A phenylalanine sits among charged and polar neighbours on a helix of the target, the class I/class II aminotransferase large domain of a protein from Thermoprotei. A nanobody binds this helix and the loops nearby in the modelled complex. All structures and binding effects described here are computed predictions rather than experimental findings.

Target sequence: MRYIREVVEVYRQRRDVAVSALRKYVPEARFVTPSGSMFVFVDLARYVQDGESFARELLERHNVAVVPGSYFSDVYKAAVRVSFVTETPQRIEEGIKRIGQATGSK

Starting nanobody sequence: QVQLQESGGGLVQAGGSLRLSCAAAGRTDSIYSMGWFRQAPGKEREFVGTMGWRGGSTYYADSVKGRFIISRDNAKNTVYLQMNSLKPEDTAVYYCAASDRYLLRPDTADYWGQGTQVTVSS

The predicted pose of the binder on its target:
């Protein structure tokens, strides 16, 4: 019982870091705060035309790996999936900060 | 602040190729994306393709995908549009555009060139 509670608290902490970083660095992005999933879908329609091309830009120039939303459905064409559970809080925040940097200064 | 100058337009037969150039001058260090739009007579300006300035990633309209290739020369601050397998429906004025954001749309583009005419005869 204690072991399960500790795992849940780690997941919650990492989720909260990801949500906070999204609000800070990508303030016009839309997403639903996850309640138990290991990732968040981030709608970037206000920042990008296409999530697949942006995911390539992120990987090649910013060293951030995300999964294009279009891999899951055509309705997610301008979205990316961000994983946060397997990363340290610092790497989660740094990755999301780089997503914001990649969208430009406006 | 940023000036864009297109060149390379002209008359070409269907099936032919043209290469457009767009040179950027001024405060080009703020540019995040550059790309191409086109406008045929009596039609709305339409998206052709874009390139992310930092990463070089490209995205194309479905009507030109596989036929048009965007490339760049960072030393010259120049973006190119290689147009292959041209069709009469590609006839339009082609505009270069740039933005200080990754997103490039007619309403988000910060800078525009004057346009260059491309005419594809059948």
């Amino acid at each position: 019982m204690r072991y399960i509670r500790e795992v849940v608290e780690v997941y919650r902490q990492r989720r909260d870091v990801a949500v906070s970083a999204l609000r800070k660095y990508v303030p016009e992005a839309r997403f639903v705060t996850p309640s138990g999933s290991m990732f968040v879908f981030v709608d970037l329609a206000r920042y990008v035309q296409d999530g697949e091309s942006f995911a390539r830009e992120l990987l090649e120039r910013h060293n951030v790996a995300v999964v294009p939303g279009s891999y899951f459905s055509d309705v997610y064409k301008a979205a990316v999936r961000v994983s946060f559970v397997t990363e340290t809080p610092q790497r989660i925040e740094e990755g999301i900060k780089r997503i914001g940097q990649a969208t430009g200064s406006k | 602040q940023v000036q864009l100058q297109e060149s390379g337009g002209g008359l070409v037969q269907a099936g032919g190729s043209l290469r457009l150039s767009c040179a950027a001058a001024g405060r080009t260090d703020s540019i995040y994306s550059m790309g191409w739009f086109r406008q045929a007579p009596g039609k709305e300006r339409e998206f052709v393709g874009t390139m992310g300035w930092r990463g070089g990633s490209t995205y194309y309209a479905d009507s030109v995908k596989g036929r048009f290739i965007i490339s760049r020369d960072n030393a010259k601050n120049t973006v190119y549009l290689q147009m292959n397998s041209l069709k009469p429906e590609d006839t339009a004025v082609y505009y270069c555009a740039a933005s200080d954001r990754y997103l490039l749309r007619p309403d988000t583009a910060d800078y525009w060139g004057q346009g260059t005419q491309v005419t594809v005869s059948s």

Numbering runs sequentially along each chain rather than following an antibody scheme. Every mutation is in the nanobody, and each trial is built on and compared with the running best, initially the starting design.

## Trial 1: Asn54 and Leu55

Changing arginine 54 to asparagine and glycine 55 to leucine gives much lower predicted affinity. Both original CDR2 residues hydrogen-bond through their backbones to the target's Arg61. Glycine permits backbone angles that leucine disfavors, so the loop may shift, but the variant has no reliable pose in which to check this.

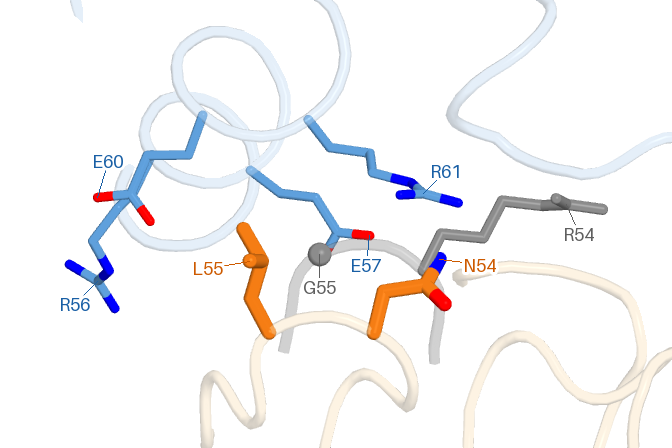
Arginine 54 to asparagine and glycine 55 to leucine near target Arg56, Glu57, Glu60 and Arg61, with old side chains gray, new ones orange and target residues blue. Throughout, dashed lines are the polar contacts of just the one model drawn; the text counts only contacts that most of the models share.

## Trial 2: Leu52 and Val54

Mutating glycine 52 to leucine and arginine 54 to valine is predicted to diminish binding sharply. In CDR2, Gly52 only grazes the target's Glu57, while Arg54 bonds to its Arg61. The model cannot place the variant with confidence. Hydrocarbon side chains may be a poor match for this charged patch.

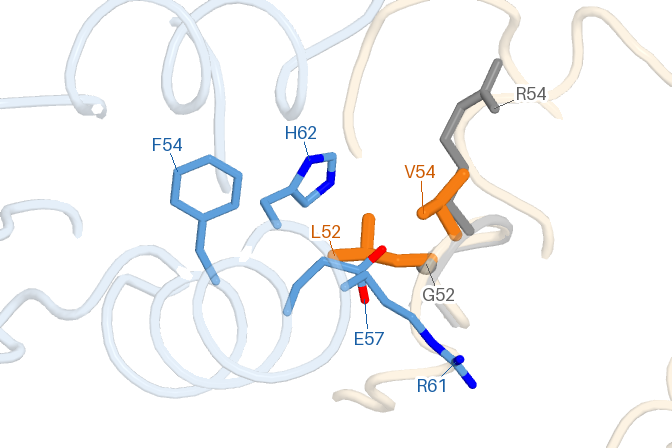
Glycine 52 to leucine and arginine 54 to valine, overlaid on the earlier pose near target Phe54, Glu57, Arg61 and His62.

## Trial 3: Arg32, Leu55 and Ile104

With tyrosine 32 to arginine, glycine 55 to leucine and leucine 104 to isoleucine, predicted affinity is far lower. Tyr32 in CDR1 lies against the target's Ala102 and Gly104, while the backbones of nanobody Gly55 and Leu104 bond to target Arg61 and Gln49, respectively. All three CDRs change and no dependable pose remains, so the cause is unresolved.

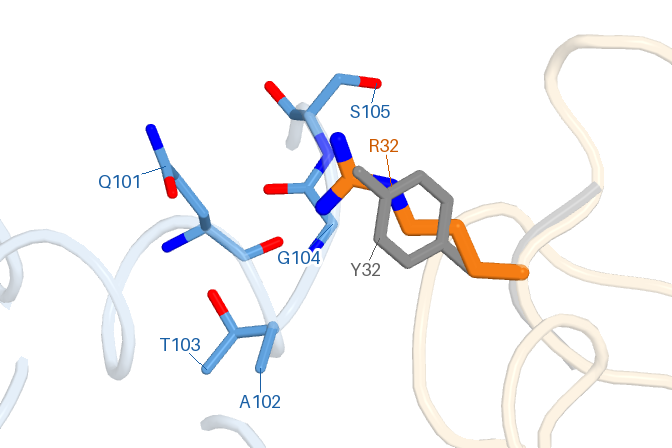
Tyrosine 32 to arginine, overlaid on the earlier pose beside target residues Gln101 through Ser105.

## Trial 4: Ala50 and Phe104

Threonine 50 to alanine, paired with leucine 104 to phenylalanine, is predicted to diminish binding greatly. Both positions adjoin the target's Gln49, Thr50 marginally and Leu104 through a backbone hydrogen bond. A bulky ring could displace that stretch of CDR3, although the variant's placement is too uncertain to tell.

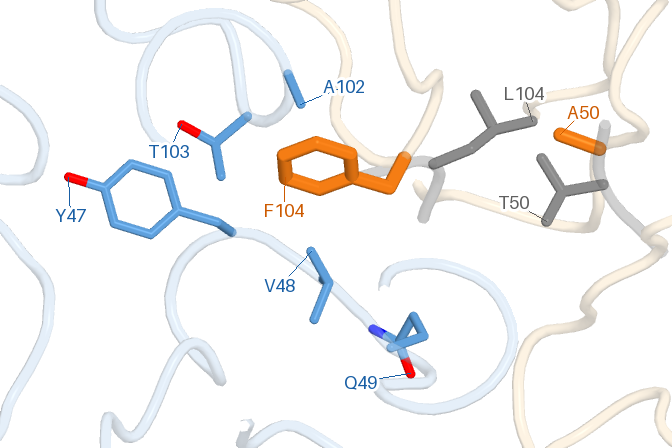
Threonine 50 to alanine and leucine 104 to phenylalanine near target Tyr47, Val48, Gln49, Ala102 and Thr103.

## Trial 5: Ile54 and Ser102

Predicted affinity is much lower after arginine 54 to isoleucine and tyrosine 102 to serine. Tyr102 in CDR3 nestles against the target's Val48, Phe54, Glu57 and Thr103, and shares a backbone hydrogen bond with Thr103. Serine is too small to cover this surface, a plausible reason why no convincing complex emerges. The change beside target Arg61 may also contribute.

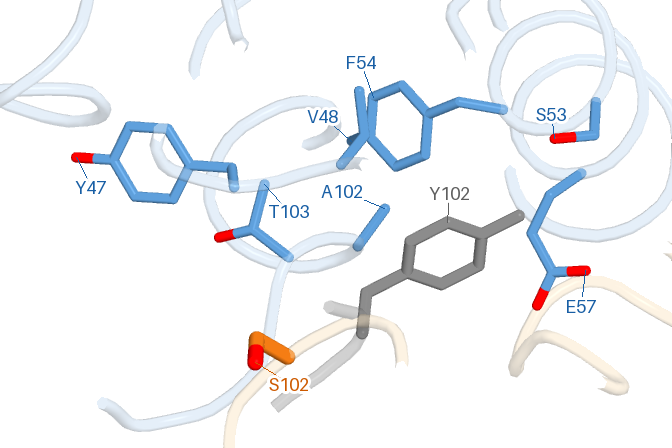
Tyrosine 102 to serine, overlaid on the earlier pose near target Val48, Phe54, Glu57 and Thr103.

## Trial 6: Arg59 and Tyr104

Changing tyrosine 59 to arginine and leucine 104 to tyrosine gives far lower predicted affinity. Tyr59 in CDR2 rests on the target's Gln49, Asp50 and Lys77 and hydrogen-bonds to the lysine. Arginine might repel that lysine, and Tyr104 might disturb the backbone bond to Gln49. Without a trustworthy pose, both ideas remain conjecture.

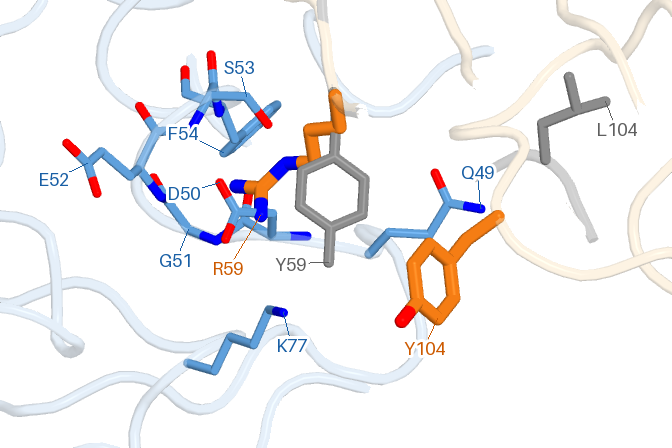
Tyrosine 59 to arginine and leucine 104 to tyrosine, overlaid on the earlier pose near target Gln49, Asp50, Ser53 and Lys77.

## Trial 7: Leu54 and Ser55

Arginine 54 to leucine together with glycine 55 to serine is predicted to diminish binding severely. The original residues reach the target's Arg61 through backbone atoms, which the replacements also possess. Those contacts therefore do not explain why the model finds no settled arrangement, though the loop's shape may have changed.

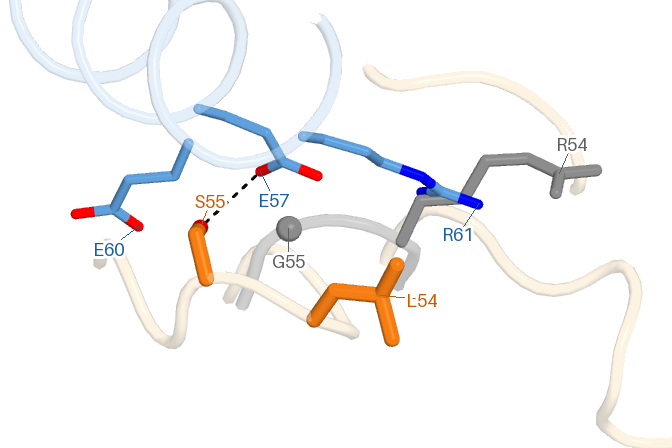
Arginine 54 to leucine and glycine 55 to serine near target Glu57, Glu60 and Arg61.

## Trial 8: Arg55 and Ser102

The combination of glycine 55 to arginine and tyrosine 102 to serine has much lower predicted affinity. Arg55 brings positive charge near the target's Arg61, and Ser102 removes the ring lying on its Val48 and Phe54. As in trial 5, a serine here accompanies the loss of a reliable pose, which suggests that the ring matters.

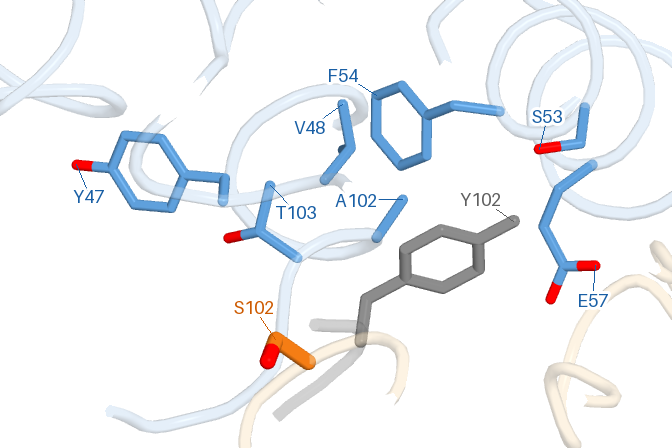
Tyrosine 102 to serine, overlaid on the earlier pose beside target Tyr47, Val48, Phe54 and Thr103.

## Trial 9: Leu100 and Arg102

Mutating aspartate 100 to leucine and tyrosine 102 to arginine is predicted to diminish binding steeply. Asp100 in CDR3 lies against the target's Lys106, and leucine removes its complementary charge. Arg102 is large, but puts a charge where the ring meets target Val48 and Phe54. Either change could explain the absence of a credible pose.

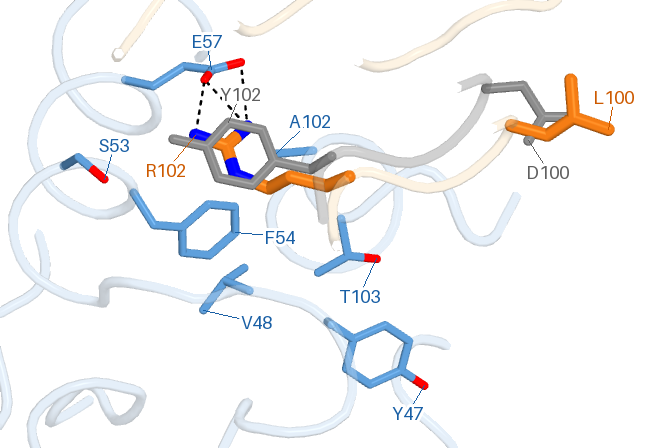
Aspartate 100 to leucine and tyrosine 102 to arginine, with target Val48, Phe54, Glu57 and Thr103.

## Trial 10: Asn59 and Lys102

After tyrosine 59 to asparagine and tyrosine 102 to lysine, predicted affinity is far lower. The nanobody gives up the ring beside target Lys77 and the ring on target Phe54, and its position becomes uncertain. Lysine could in principle pair with the target's Glu57, but a flexible chain probably substitutes poorly for a flat aromatic surface.

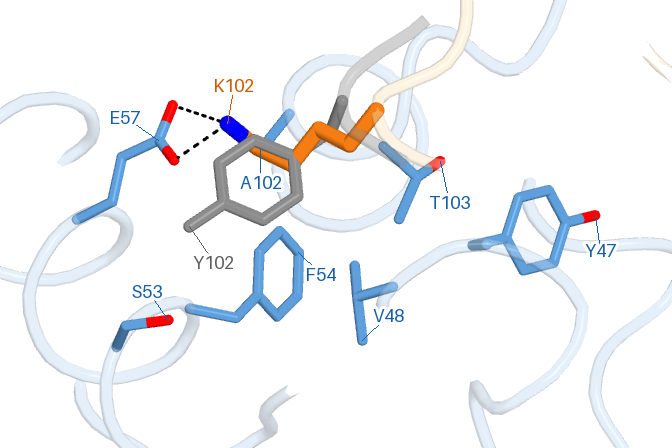
Tyrosine 102 to lysine near target Val48, Phe54, Glu57 and Thr103.

## Trial 11: Arg52 and Asn54

Glycine 52 to arginine with arginine 54 to asparagine is predicted to boost binding. Where Gly52 hardly reaches the target's Glu57, Arg52 lies against it and forms a salt bridge. Asn54 preserves the backbone bond to target Arg61 while removing a like charge from its vicinity. The salt bridge is a likely contributor, and Asn54, also present in trial 1, is evidently acceptable in this pairing. Both mutations enter the running best.

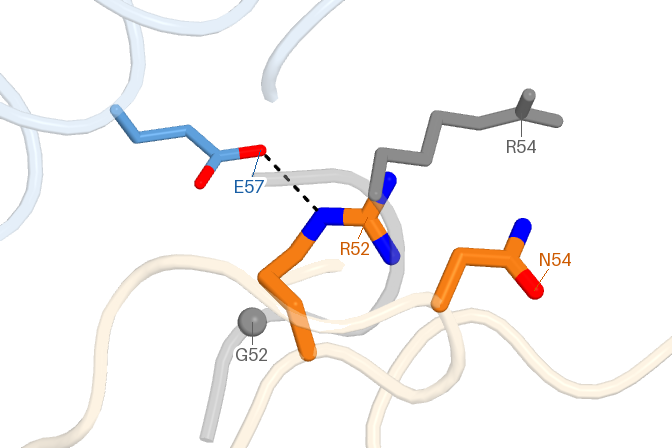
Glycine 52 to arginine and arginine 54 to asparagine beside target Glu57.

## Trial 12: Asn57 and Phe102

Predicted affinity is higher with serine 57 to asparagine and tyrosine 102 to phenylalanine. In CDR2, Ser57 touches the target's Ser53 and hydrogen-bonds to its Glu57. The longer Asn57 bonds to Glu57, Arg56 and the backbone of Ser53. Phe102 keeps the tyrosine's packing and its backbone bond to target Thr103, so the hydroxyl appears dispensable. Their separate contributions are unknown, and both mutations are carried forward.

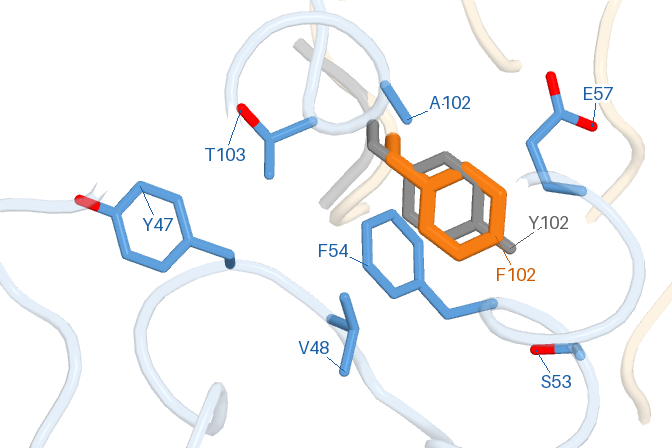
Tyrosine 102 to phenylalanine among target Val48, Ser53, Phe54, Glu57 and Thr103.

## Trial 13: Ser57 and Glu100

Returning asparagine 57 to serine while changing aspartate 100 to glutamate gives much lower predicted affinity. Ser57 still bonds to the target's Ser53 and Glu57 but no longer to Arg56, which also loses its bond to the backbone of nanobody Thr58. Glu100, like the aspartate, only brushes target Gly104. Losing the hold on Arg56 with nothing gained in exchange may account for the drop.

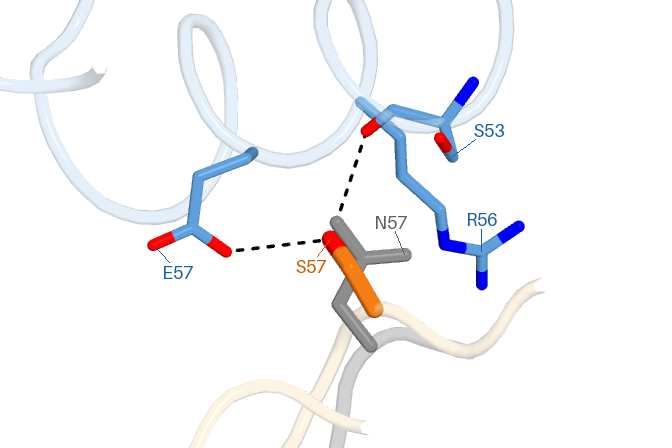
Asparagine 57 to serine near target Ser53, Arg56 and Glu57.

## Trial 14: Val101 and Leu102

Changing arginine 101 to valine and phenylalanine 102 to leucine is predicted to diminish binding markedly. Arg101 in CDR3 merely skims the target from Thr103 to Lys106, whereas Phe102 sits firmly on its Val48 and Phe54. Leucine keeps the hydrophobic character, yet no secure pose results. The ring's shape may be needed, or Arg101 may support the loop.

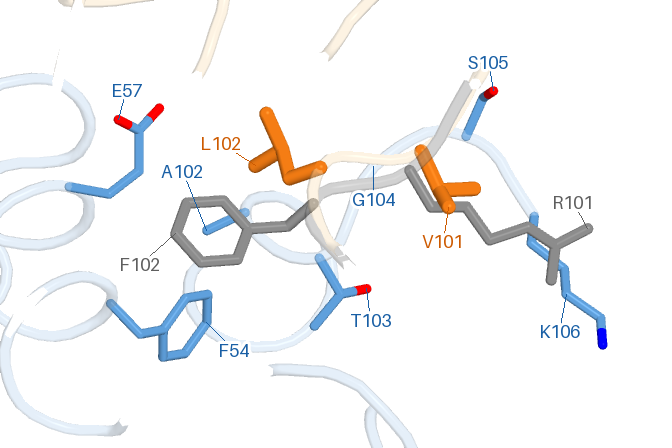
Arginine 101 to valine and phenylalanine 102 to leucine, overlaid on the earlier pose near target Phe54, Glu57, Thr103 and Lys106.

## Trial 15: Val101 and Val102

Arginine 101 to valine with phenylalanine 102 to valine also has far lower predicted affinity. Valine is shorter still and could cover little of the surface between the target's Val48, Phe54 and Thr103. The complex is again poorly defined. Since this trial and the previous one share Val101, neither isolates the loss of the ring.

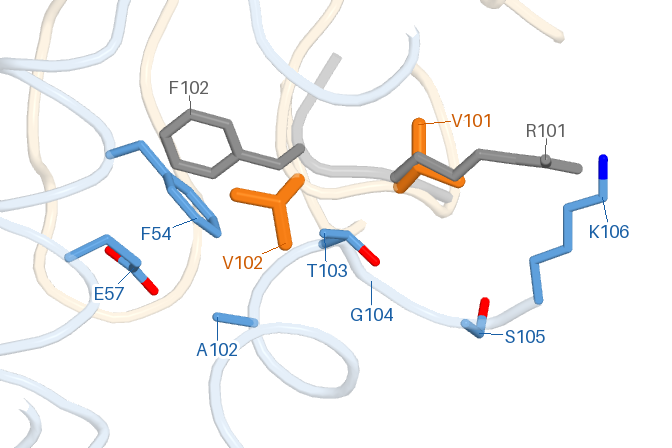
Arginine 101 to valine and phenylalanine 102 to valine, overlaid on the earlier pose near target Phe54, Glu57, Thr103 and Lys106.

## Trial 16: Pro50 and Gly103

Mutating threonine 50 to proline and leucine 103 to glycine is predicted to diminish binding heavily. Leu103 in CDR3 lies along the target's Tyr47, Val48 and Gln49, pairing backbone to backbone with Tyr47. Glycine removes that side chain and may loosen the loop, while proline could distort the strand leading into CDR2. The model offers no firm pose to distinguish these effects.

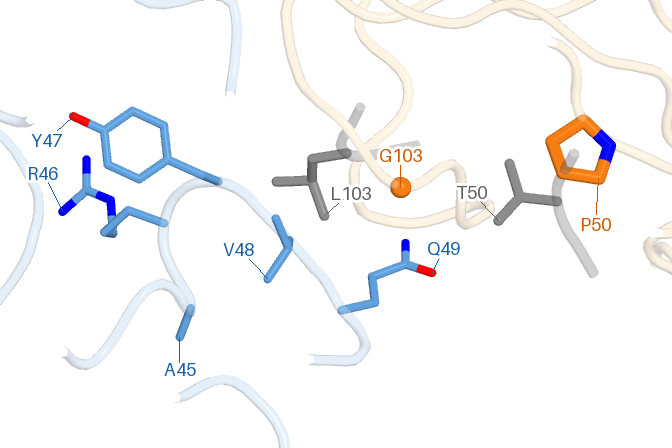
Threonine 50 to proline and leucine 103 to glycine beside the target loop from Ala45 to Gln49.

## Trial 17: Asp54 and Tyr100

With asparagine 54 to aspartate and aspartate 100 to tyrosine, predicted affinity is lower. Asn54 now makes only faint contact with the target's Arg61, and Asp54 forms a salt bridge to it. Tyr100 settles against target Lys106, where Asp100 only grazes Gly104. Elsewhere, nanobody Tyr32 bonds to target Glu57, Gly55 to Arg61, and Phe102 meets Ser53. These gains do not explain the outcome, although an acid near target Glu57 and Glu60 could carry a cost.

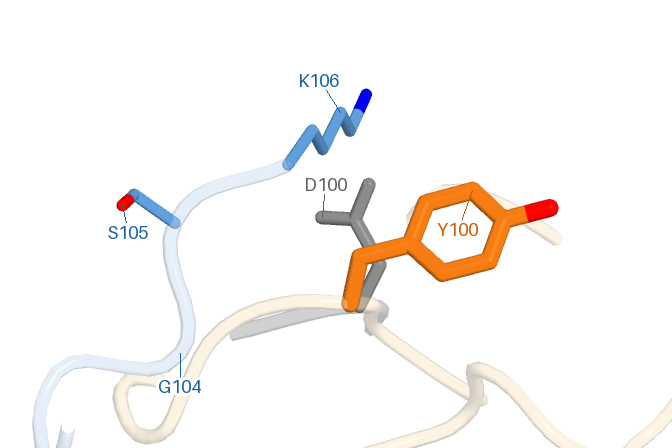
Aspartate 100 to tyrosine near target Gly104, Ser105 and Lys106.

## Trial 18: Arg53, Leu55 and Ser57

Together, tryptophan 53 to arginine, glycine 55 to leucine and asparagine 57 to serine are predicted to boost binding. Neither residue at nanobody position 53 makes lasting contact. Gly55 scarcely meets the target's Arg61, but Leu55 spreads across Arg56, Glu57, Glu60 and Arg61, probably using the hydrocarbon stems of these charged side chains. Ser57 gives up the asparagine's hydrogen bonds, and nanobody Thr58 lets go of target Arg56.

The nanobody's Arg52 leaves target Glu57 for a salt bridge with Asp50 and a hydrogen bond to Gln49, while Tyr32 now bonds to Glu57. Leu55 and Ser57 each appear in earlier variants that fare badly, so their value seems to depend on their surroundings. All three mutations join the running best.

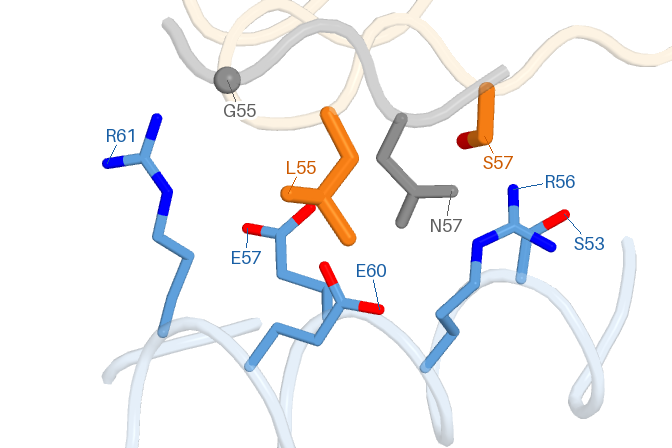
Glycine 55 to leucine and asparagine 57 to serine against target Ser53, Arg56, Glu57, Glu60 and Arg61.

## Trial 19: Phe32 and Met103

Tyrosine 32 to phenylalanine with leucine 103 to methionine gives lower predicted affinity. Lacking a hydroxyl, Phe32 loses the hydrogen bond to the target's Glu57, and its packing shifts from Ala102 and Gly104 to Gly104 and Ser105. Met103 still touches target Tyr47, Val48 and Gln49 but loses Arg46 and the backbone pairing with Tyr47. Either set of losses could be responsible.

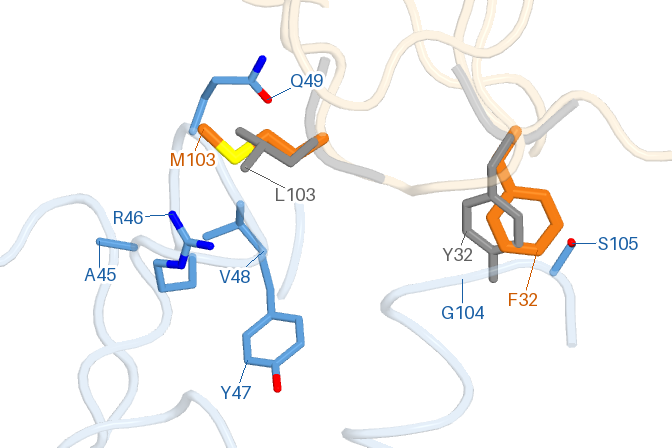
Tyrosine 32 to phenylalanine and leucine 103 to methionine near target Arg46, Tyr47, Val48, Gln49, Gly104 and Ser105.

## What the target favors

The best design overall comes from trial 18, with a confidently modelled interface and much higher predicted affinity than the start. It carries Arg52, Arg53, Asn54, Leu55 and Phe102, with position 57 back at its original serine.

Final nanobody sequence: QVQLQESGGGLVQAGGSLRLSCAAAGRTDSIYSMGWFRQAPGKEREFVGTMRRNLGSTYYADSVKGRFIISRDNAKNTVYLQMNSLKPEDTAVYYCAASDRFLLRPDTADYWGQGTQVTVSS

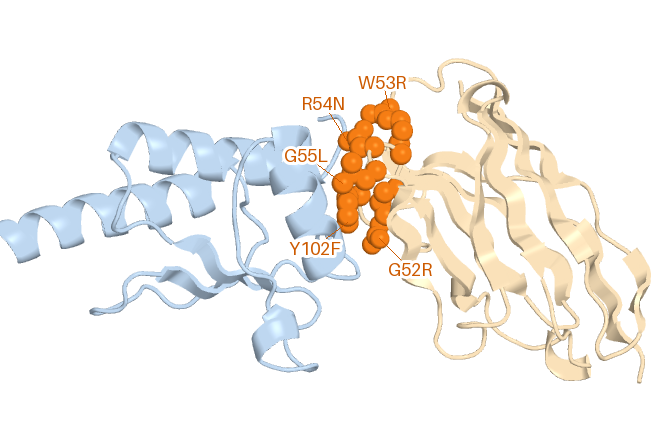
The final complex, with the target pale blue, the nanobody pale orange and side chains that differ from the start as orange spheres.

In CDR3, the predictions favor an aromatic ring at 102, against the target's Val48, Phe54 and Thr103, followed by leucine at 103 along the loop from Arg46 to Gln49. Backbone hydrogen bonds secure this segment, joining nanobody positions 100, 102, 103 and 104 to target Ser105, Thr103, Tyr47 and Gln49, respectively.

In CDR2, they favor arginine at 52 within reach of a target acid, and asparagine at 54, bonding to target Glu57 and Arg61. With these in place and Arg53 and Ser57 alongside, leucine at 55 covers the face of the helix. Tyrosines at 32 and 59 supply both packing and hydrogen bonds, to target Glu57 and Lys77, respectively.

The predictions argue against small, charged or aliphatic residues at 102, and counsel caution in replacing Tyr32, Tyr59, Leu103 or Leu104. Because every trial combines mutations, these preferences are inferences, best supported in the combinations in which they appear.